A minibinder against Microcystis aeruginosa alkaline phosphatase

The target is alkaline phosphatase from Microcystis aeruginosa, possibly a single domain of it: MQLLSSFELLVQPIIPSNLAKMLQLESVDPLVLQSYFLILSNVSSESVTAILEFTADTGGNSTFKGSQDGNFKPVSAFLDLTAAMPLSEPNFEITTPSTAKAILALGAKSTATFLLQPDVIPVAKAIKDPQSRDLSFELRGAVEISVSRPQSLLVSPQTRGTFFKTASDTNMPLEVFAEQAYGLPTANSNFI

The starting binder has 64 residues: MTLLEIMEKMAAKYGLKAKQVDDRTFMVYDPDDFDDDDDDDDDDYFLIKYSRFGLFLVSSFRRR

Predicted structure:
């Protein structure tokens, strides 16, 4: 295992909830949903297995129900092998309250994208109660990687986020007004 | 797995069901609270979308 990058998963208002209440800005306080996104290219002529290990260093502070059993409980992982639907579900296992592991199978000469994001259903439930004061989730730490065949894998870690407004009326759709992706520095070579 | 199968699994994690409404959009609901008969004003559900930016996000909801 070698260090790959940091990661940070977020669901939170841009203006802290207590400040938004004091300033009467609750109806215009946008939410961010932030994920970890990794492009992996197997440039070799053999199939490879990549193992990702996520270690969280944040406490289990979350408004999401069920998070007491581990920081990664309200988190899901996905693997897109074709840039088309359907997605694959990687072998994603919570190993301790602060660690999780994903096992990715990559065919020869293939490129995949890996996504780790907060579960959207607790987000939806938390948004539905506009009087919730603890609408937040944050999980951050480090990502380690190993590959079954050395010098076979190009990696490109990213943070991806979506910014959207909450409606003041429960029948209004949420409006996405910004999306961003930015590359994360790799701790070592991006060729593994 | 199809996107519907993925959404059904995500919904089941939280005791909910999912129904596909278009290629990338899913209605997620509590089957105990969702009434198929006739009263749309009382139905609780979320619309969840697999965005072209590659994220699952909430796109709409209805509060009782």
């Amino acid at each position: 295992m070698q260090l790959l990058s940091s990661f940070e998963l977020l669901v939170q208002p841009i203006i802290p909830s207590n400040l938004a209440k004091m300033l009467q800005l609750e109806s215009v306080d946008p939410l961010v949903l932030q994920s970890y996104f990794l492009i992996l290219s197997n440039v070799s002529s053999e199939s490879v297995t990549a193992i990702l290990e996520f270690t969280a260093d944040t406490g289990g502070n979350s408004t999401f129900k069920g998070s007491q059993d581990g920081n990664f409980k309200p988190v899901s992982a996905f693997l897109d092998l074709t840039a088309a639907m359907p997605l694959s579900e990687p072998n994603f296992e919570i190993t301790t309250p602060s660690t999780a592991k994903a096992i990715l199978a990559l065919g020869a000469k293939s490129t995949a994208t890996f996504l780790l994001q907060p579960d959207v259903i607790p987000v939806a439930k938390a948004i539905k109660d506009p009087q919730s004061r603890d609408l937040s989730f944050e999980l951050r730490g480090a990502v380690e990687i190993s590959v079954s065949r050395p010098q076979s894998l190009l990696v490109s870690p990213q943070t991806r986020g979506t910014f959207f407004k909450t409606a003041s009326d429960t029948n209004m759709p949420l409006e996405v007004f910004a999306e961003q992706a930015y590359g994360l520095p790799t701790a070592n070579s991006n060729f593994i | 797995m199809t996107l519907l199968e993925i959404m059904e699994k995500m919904a089941a994690k939280y005791g909910l069901k999912a129904k596909q409404v278009d290629d990338r959009t899913f209605m997620v609901y509590d089957p105990d609270d969702f009434d198929d008969d006739d009263d749309d004003d009382d139905d609780d559900y979320f619309l969840i979308k697999y965005s072209r930016f590659g994220l699952f996000l909430v796109s709409s909801f209805r509060r009782r």

The site spans target strands bearing F78, R160 and E179, a helix running from V120 to K128, and neighboring loops. The binder's first helix lies against target F78, D119 and I121, its third strand meets the target helix, and its fourth strand pairs with the backbone of target L174. All structures and outcomes here are computed predictions, untested by experiment. Each step makes one or more swaps in the incumbent, the best design so far.

The first step combines L57I, F61Q and R62T in the fourth strand, and modeling suggests that the binder retains its affinity. Residue 57 moves from target T162 and V176 to V120, A124 and L174, while the other two loosen their hold on target K128. Gains and losses may cancel, and the start remains the incumbent.

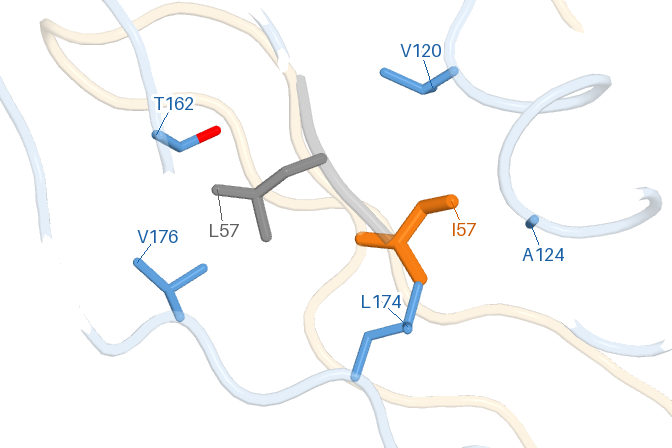
L57I near target V120, A124, T162 and L174, with the old side chain gray, the new one orange and target residues blue. Here and below, any dashes link polar atoms that lie close in one sampled model; the text follows the consensus of the predictions, so the two can differ.

With F61Q alone, the complex is predicted to stay about as stable as before. The ring rested on target I127 and K128, whereas glutamine only grazes that region, so the ring appears dispensable here. The swap is not kept.

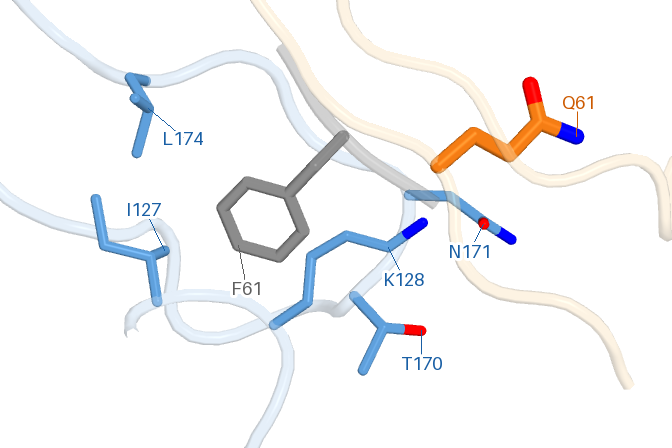
F61Q beside target I127, K128, T170 and N171.

For the I6Y variant, in the first helix, the computed strength of binding persists. Tyrosine keeps target F78, trades L87 for P86 and hydrogen bonds to S76. A ring evidently fits, without clear benefit, and the incumbent stands.

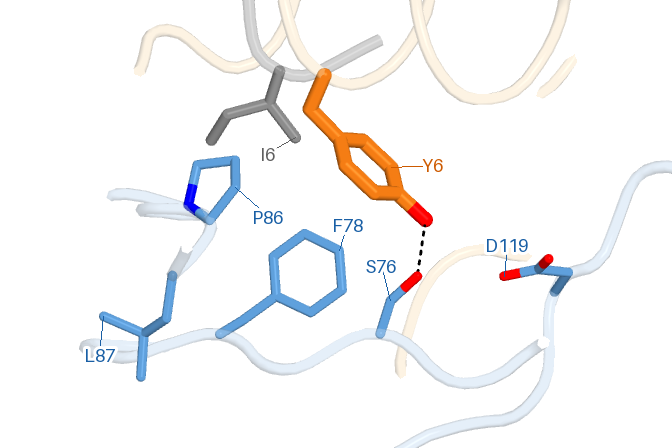
I6Y among target S76, F78, P86 and L87.

Upon L55Q and F56Y in the fourth strand and R63K in the tail, the binder loses predicted affinity. Glutamine exchanges packing against target L115 and R160 for hydrogen bonds to S35 and T162, and tyrosine gives up target L87 and Q117. The new polar bonds may not repay the lost nonpolar contact.

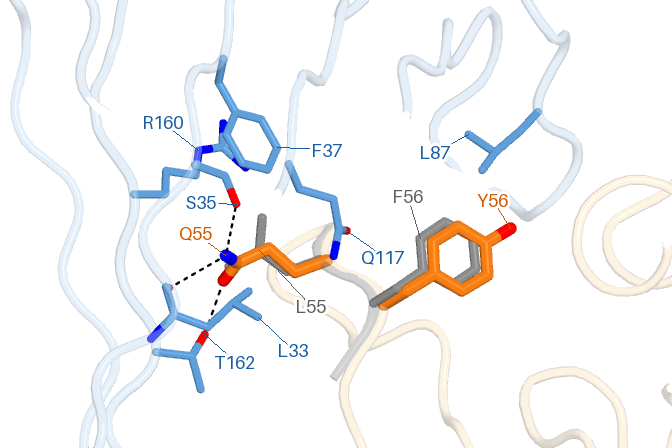
L55Q and F56Y with target S35, L87, Q117, R160 and T162.

Owing to L57I alone, the modeled complex strengthens. Isoleucine still touches target T162 but loses V176, so the contacts do not explain the gain. Its beta-branched side chain may favor the strand conformation. This variant becomes the incumbent.

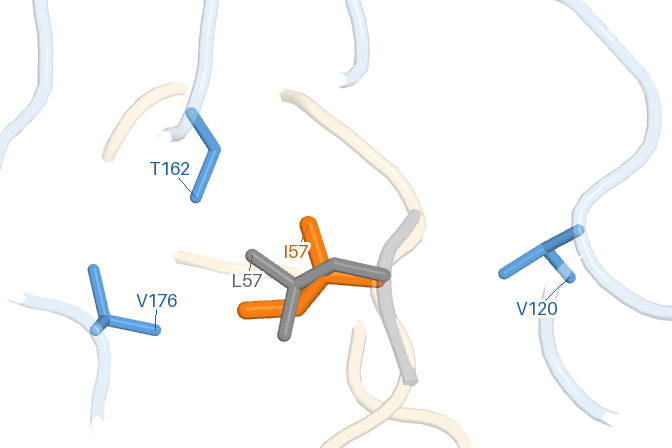
L57I near target V120, T162 and V176.

For the variant with I6F in the helix, I48V in the third strand and S59G in the fourth, predicted binding strength shrinks. The pose shifts, with F6 against target S76, F78 and P86 and V48 still on target V120. Glycine loses the backbone hydrogen bond to target L174, but no single swap can be blamed.

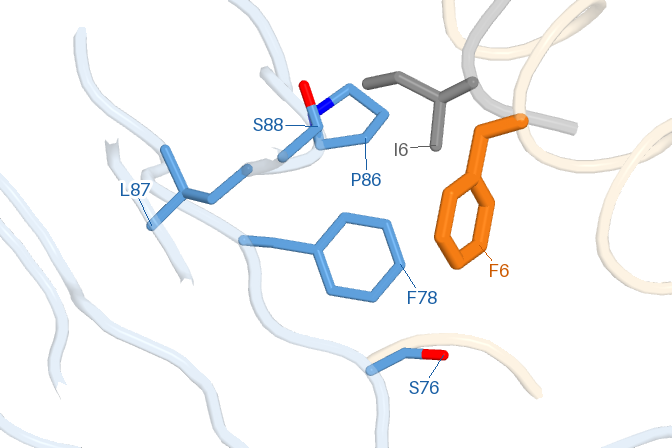
I6F among target S76, F78, P86 and L87.

Modeling suggests that F61Y and R63Y, near the binder's C terminus, cost affinity. Y61 keeps target K128 but leaves I127 and L174, and Y63 only brushes target N171. The binder also shifts, breaking the backbone hydrogen bond from its F53 to target R160, so the cost may be spread across the interface.

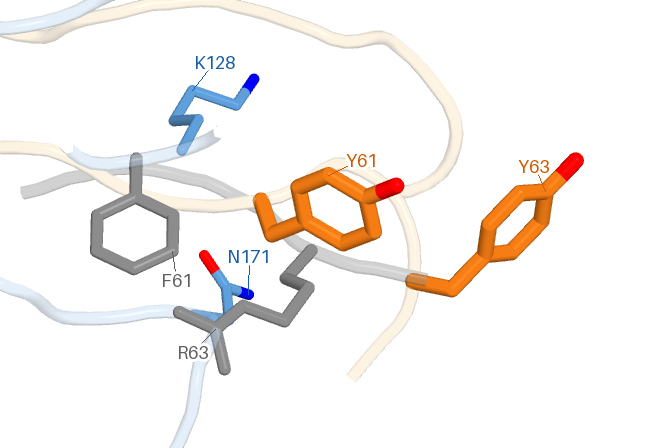
F61Y and R63Y near target K128 and N171, with the old binder laid onto the new pose.

Owing to the loop swaps L16M, S51T and F53R, the computed complex weakens. Methionine settles against target K125, and threonine finds no lasting partner. Arginine preserves the backbone bond to target R160 but loses the ring's packing across R160, E179, Q180 and A181, a plausible source of the decline.

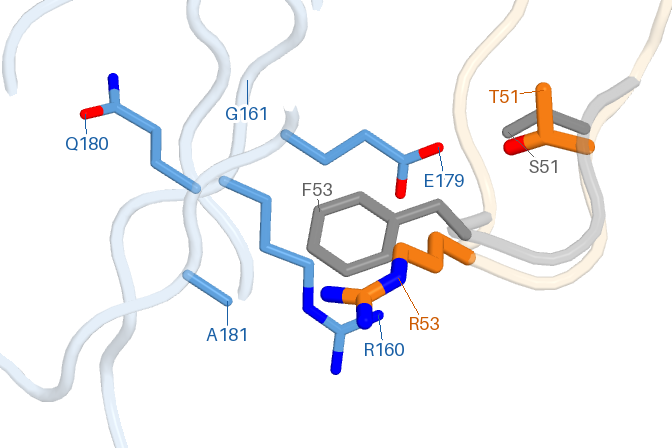
F53R and S51T beside target R160, E179, Q180 and A181.

When F53R is paired with R64Q instead, expected binding strength shrinks again. Binder position 64 makes no steady contact in either form, which points to position 53. Arginine now forms a salt bridge with target E179, apparently a poor substitute for a broad aromatic face.

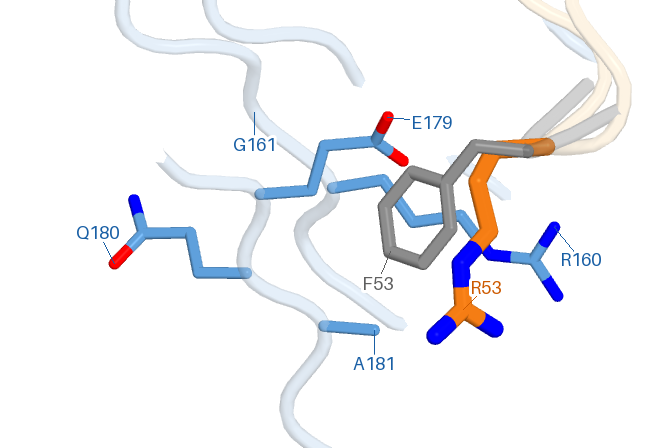
F53R against target R160, G161, E179, Q180 and A181.

Upon S51T and S59G together, the binder gains predicted affinity. Local contacts do not explain it: threonine has no steady partner, and glycine gives up the backbone bond to target L174. The pose shifts, however, bringing binder L16 onto target I121 and binder Y50 into a hydrogen bond with target D80. Binder V58 now pairs with target L174, and binder S60 with target N171. Glycine's flexibility may let the strand resettle, though neither swap is isolated and each appeared in an earlier losing combination. Both join L57I in the incumbent.

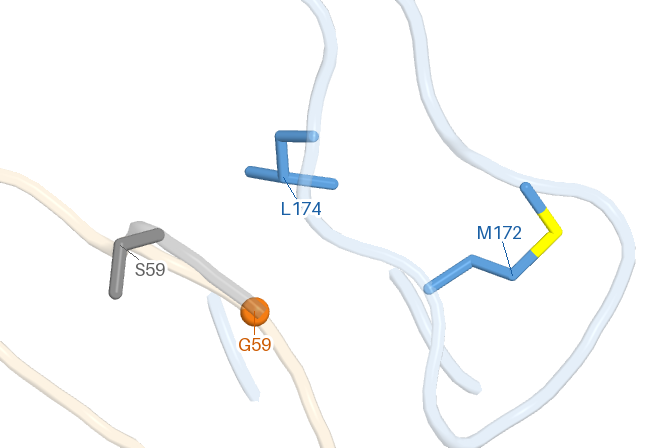
S59G beside target M172 and L174.

With S60I and R62T in the fourth strand, the modeled complex holds much as before. Isoleucine adds target A124 and I127 to its contact with K128, and both positions keep their backbone bonds to target N171. Binder F56 leaves target L33, perhaps offsetting the extra packing. Neither swap is adopted at this step.

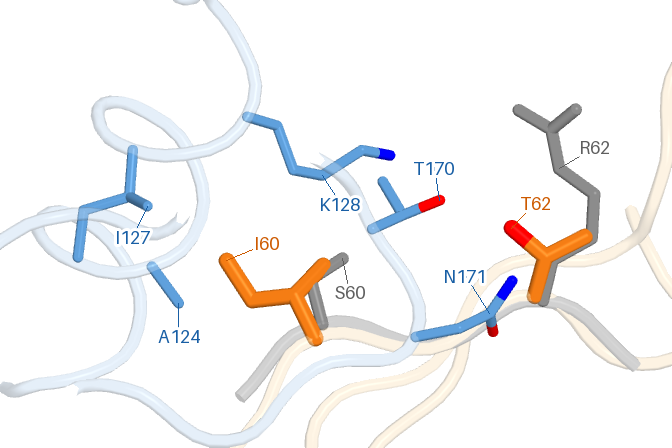
S60I and R62T with target A124, I127, K128 and N171.

For the variant with R52A in the loop and I57E in the fourth strand, computed binding strength falls. Alanine loses the backbone bond to target R160. Glutamate abandons the nonpolar patch of target V120, V123, A124 and L174, where isoleucine now sits, and lands on T162 near E179. Lost burial and repulsion between like charges probably both contribute.

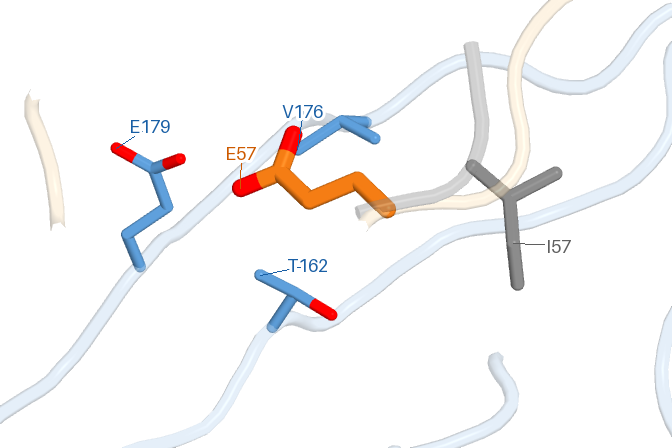
I57E near target T162, V176 and E179, with the old binder laid onto the new pose.

Modeling suggests a large loss of affinity upon K9R in the helix with V58I and F61I in the fourth strand. Arginine preserves the salt bridge to target E89. However, I58 loses its backbone pairing with target L174, I61 leaves target N171, and binder S60 also loses its bond to that residue. Unpairing of the strand is the likeliest cause.

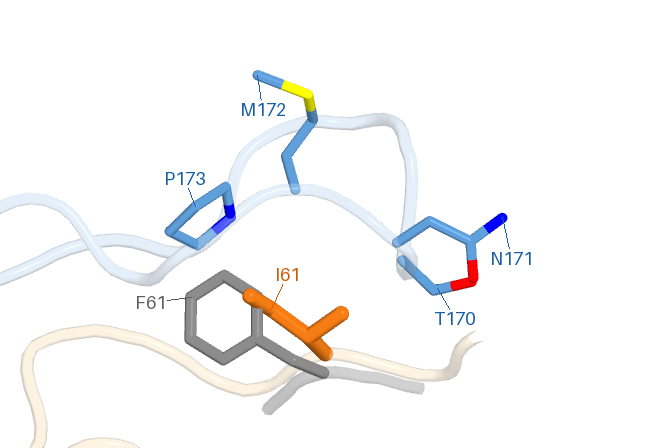
F61I beside target T170, N171, M172 and P173.

Owing to R52F alone, the predicted complex weakens. This loop residue's backbone bond switches from target R160 to E179, and the pose shifts. Binder L16, Y50 and L55 lose their respective contacts with target I121, D80 and F78, suggesting that the loop helps position distant parts of the interface.

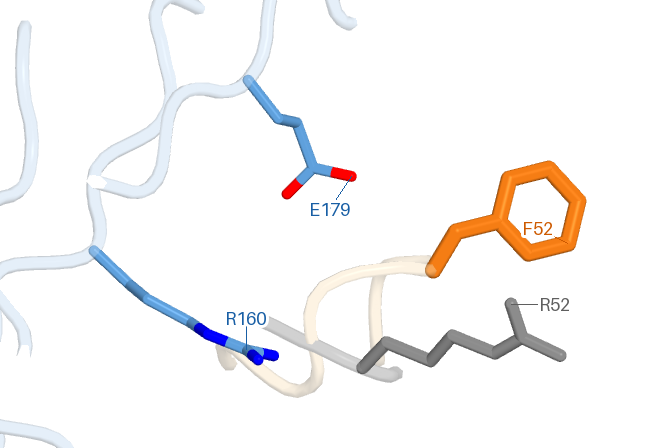
R52F with target R160 and E179.

For the variant with M10I in the helix and Y50V in the third strand, modeled binding strength persists. Residue 10 moves from target I121 to F78. Valine, lacking a hydroxyl, forfeits the bond to target D80 but meets L81. The exchanges seem to balance, and the incumbent is unchanged.

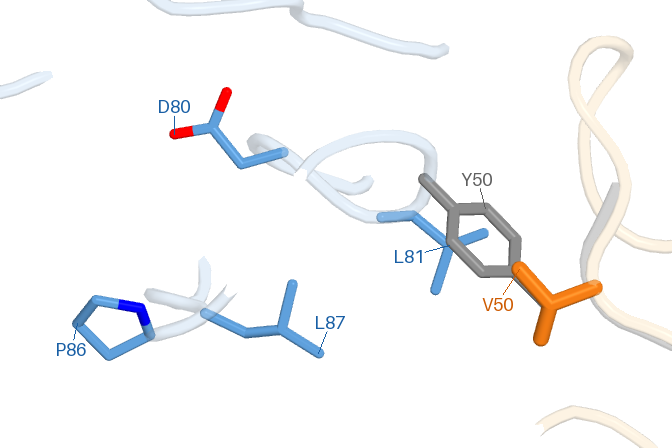
Y50V among target D80, L81, P86 and L87.

Upon I6F and M10L in the helix and R62T in the fourth strand, the binder gains computed affinity. Phenylalanine keeps target F78 and trades L87 and S88 for S76 and P86. Leucine adds target D119 to I121, and threonine adds a side-chain hydrogen bond to target N171. Together these may outweigh the lost salt bridge between binder K9 and target E89, although the credit cannot be divided. All three are carried forward.

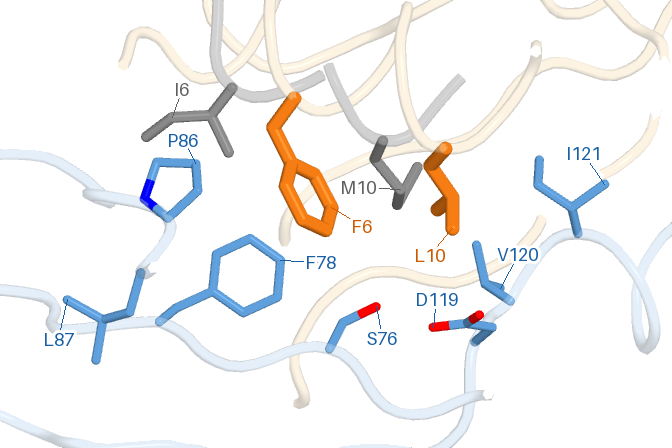
I6F and M10L with target S76, F78, P86, D119 and I121.

Owing to K13R and Y14R in the helix and L55S in the fourth strand, the modeled complex weakens greatly. The salt bridge to target D119 passes from position 13 to 14, while tyrosine's hydrogen bonds to target D119 and K125 disappear. Serine retains none of leucine's contacts with target F78, V120 and Q117. Both regions plausibly contribute, and the swaps are discarded.

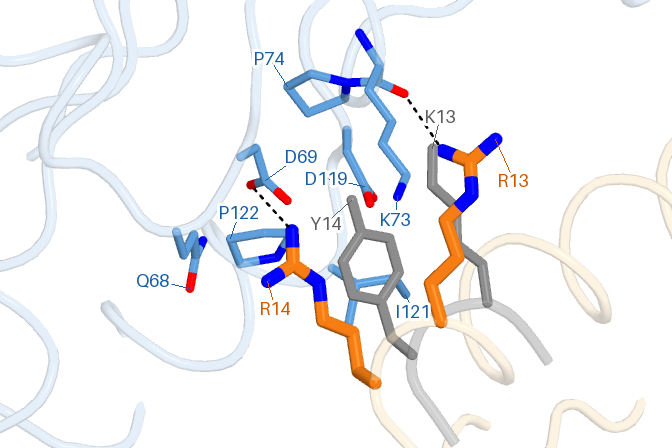
Y14R and K13R near target K73, D119, I121 and P122.

The best design overall carries I6F, M10L, S51T, L57I, S59G and R62T. It is predicted to bind far better than the start, with a confidently modeled interface: MTLLEFMEKLAAKYGLKAKQVDDRTFMVYDPDDFDDDDDDDDDDYFLIKYTRFGLFIVGSFTRR

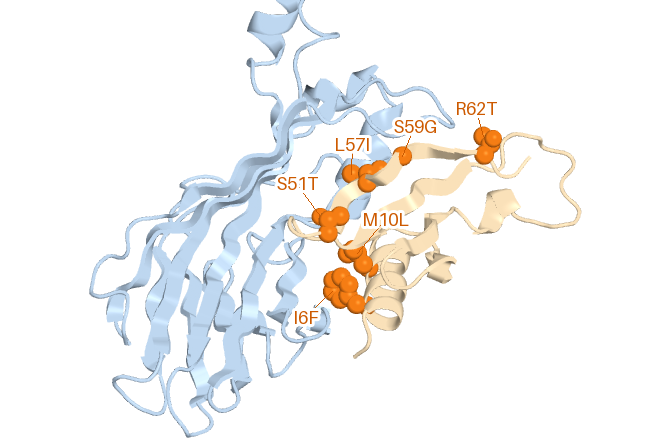
The final complex, with the target pale blue, the binder pale orange and side chains that differ from the start as orange spheres.

The predictions favor a binder with a hydrophobic fourth strand: L55 on target F78 and V120, F56 on target L33, T162 and F164, and I57 among target V120, V123, A124 and L174. Backbone hydrogen bonds from binder positions 58, 60 and 62 fasten that strand to target L174 and N171. In the preceding binder loop, they favor arginine at 52 and phenylalanine at 53, both at target R160. The binder helix does best with nonpolar side chains at 6 and 10, and with K13 and Y14 engaging target D119.

The same predictions argue against polar residues at binder position 55, a negative charge at 57, arginine at 53, phenylalanine at 52, and changes that unpair the strand without supplying new backbone bonds. Most of these lessons come from combined swaps, and the same swap can appear in both a gain and a loss, so each preference is best judged within the pose that the whole binder adopts.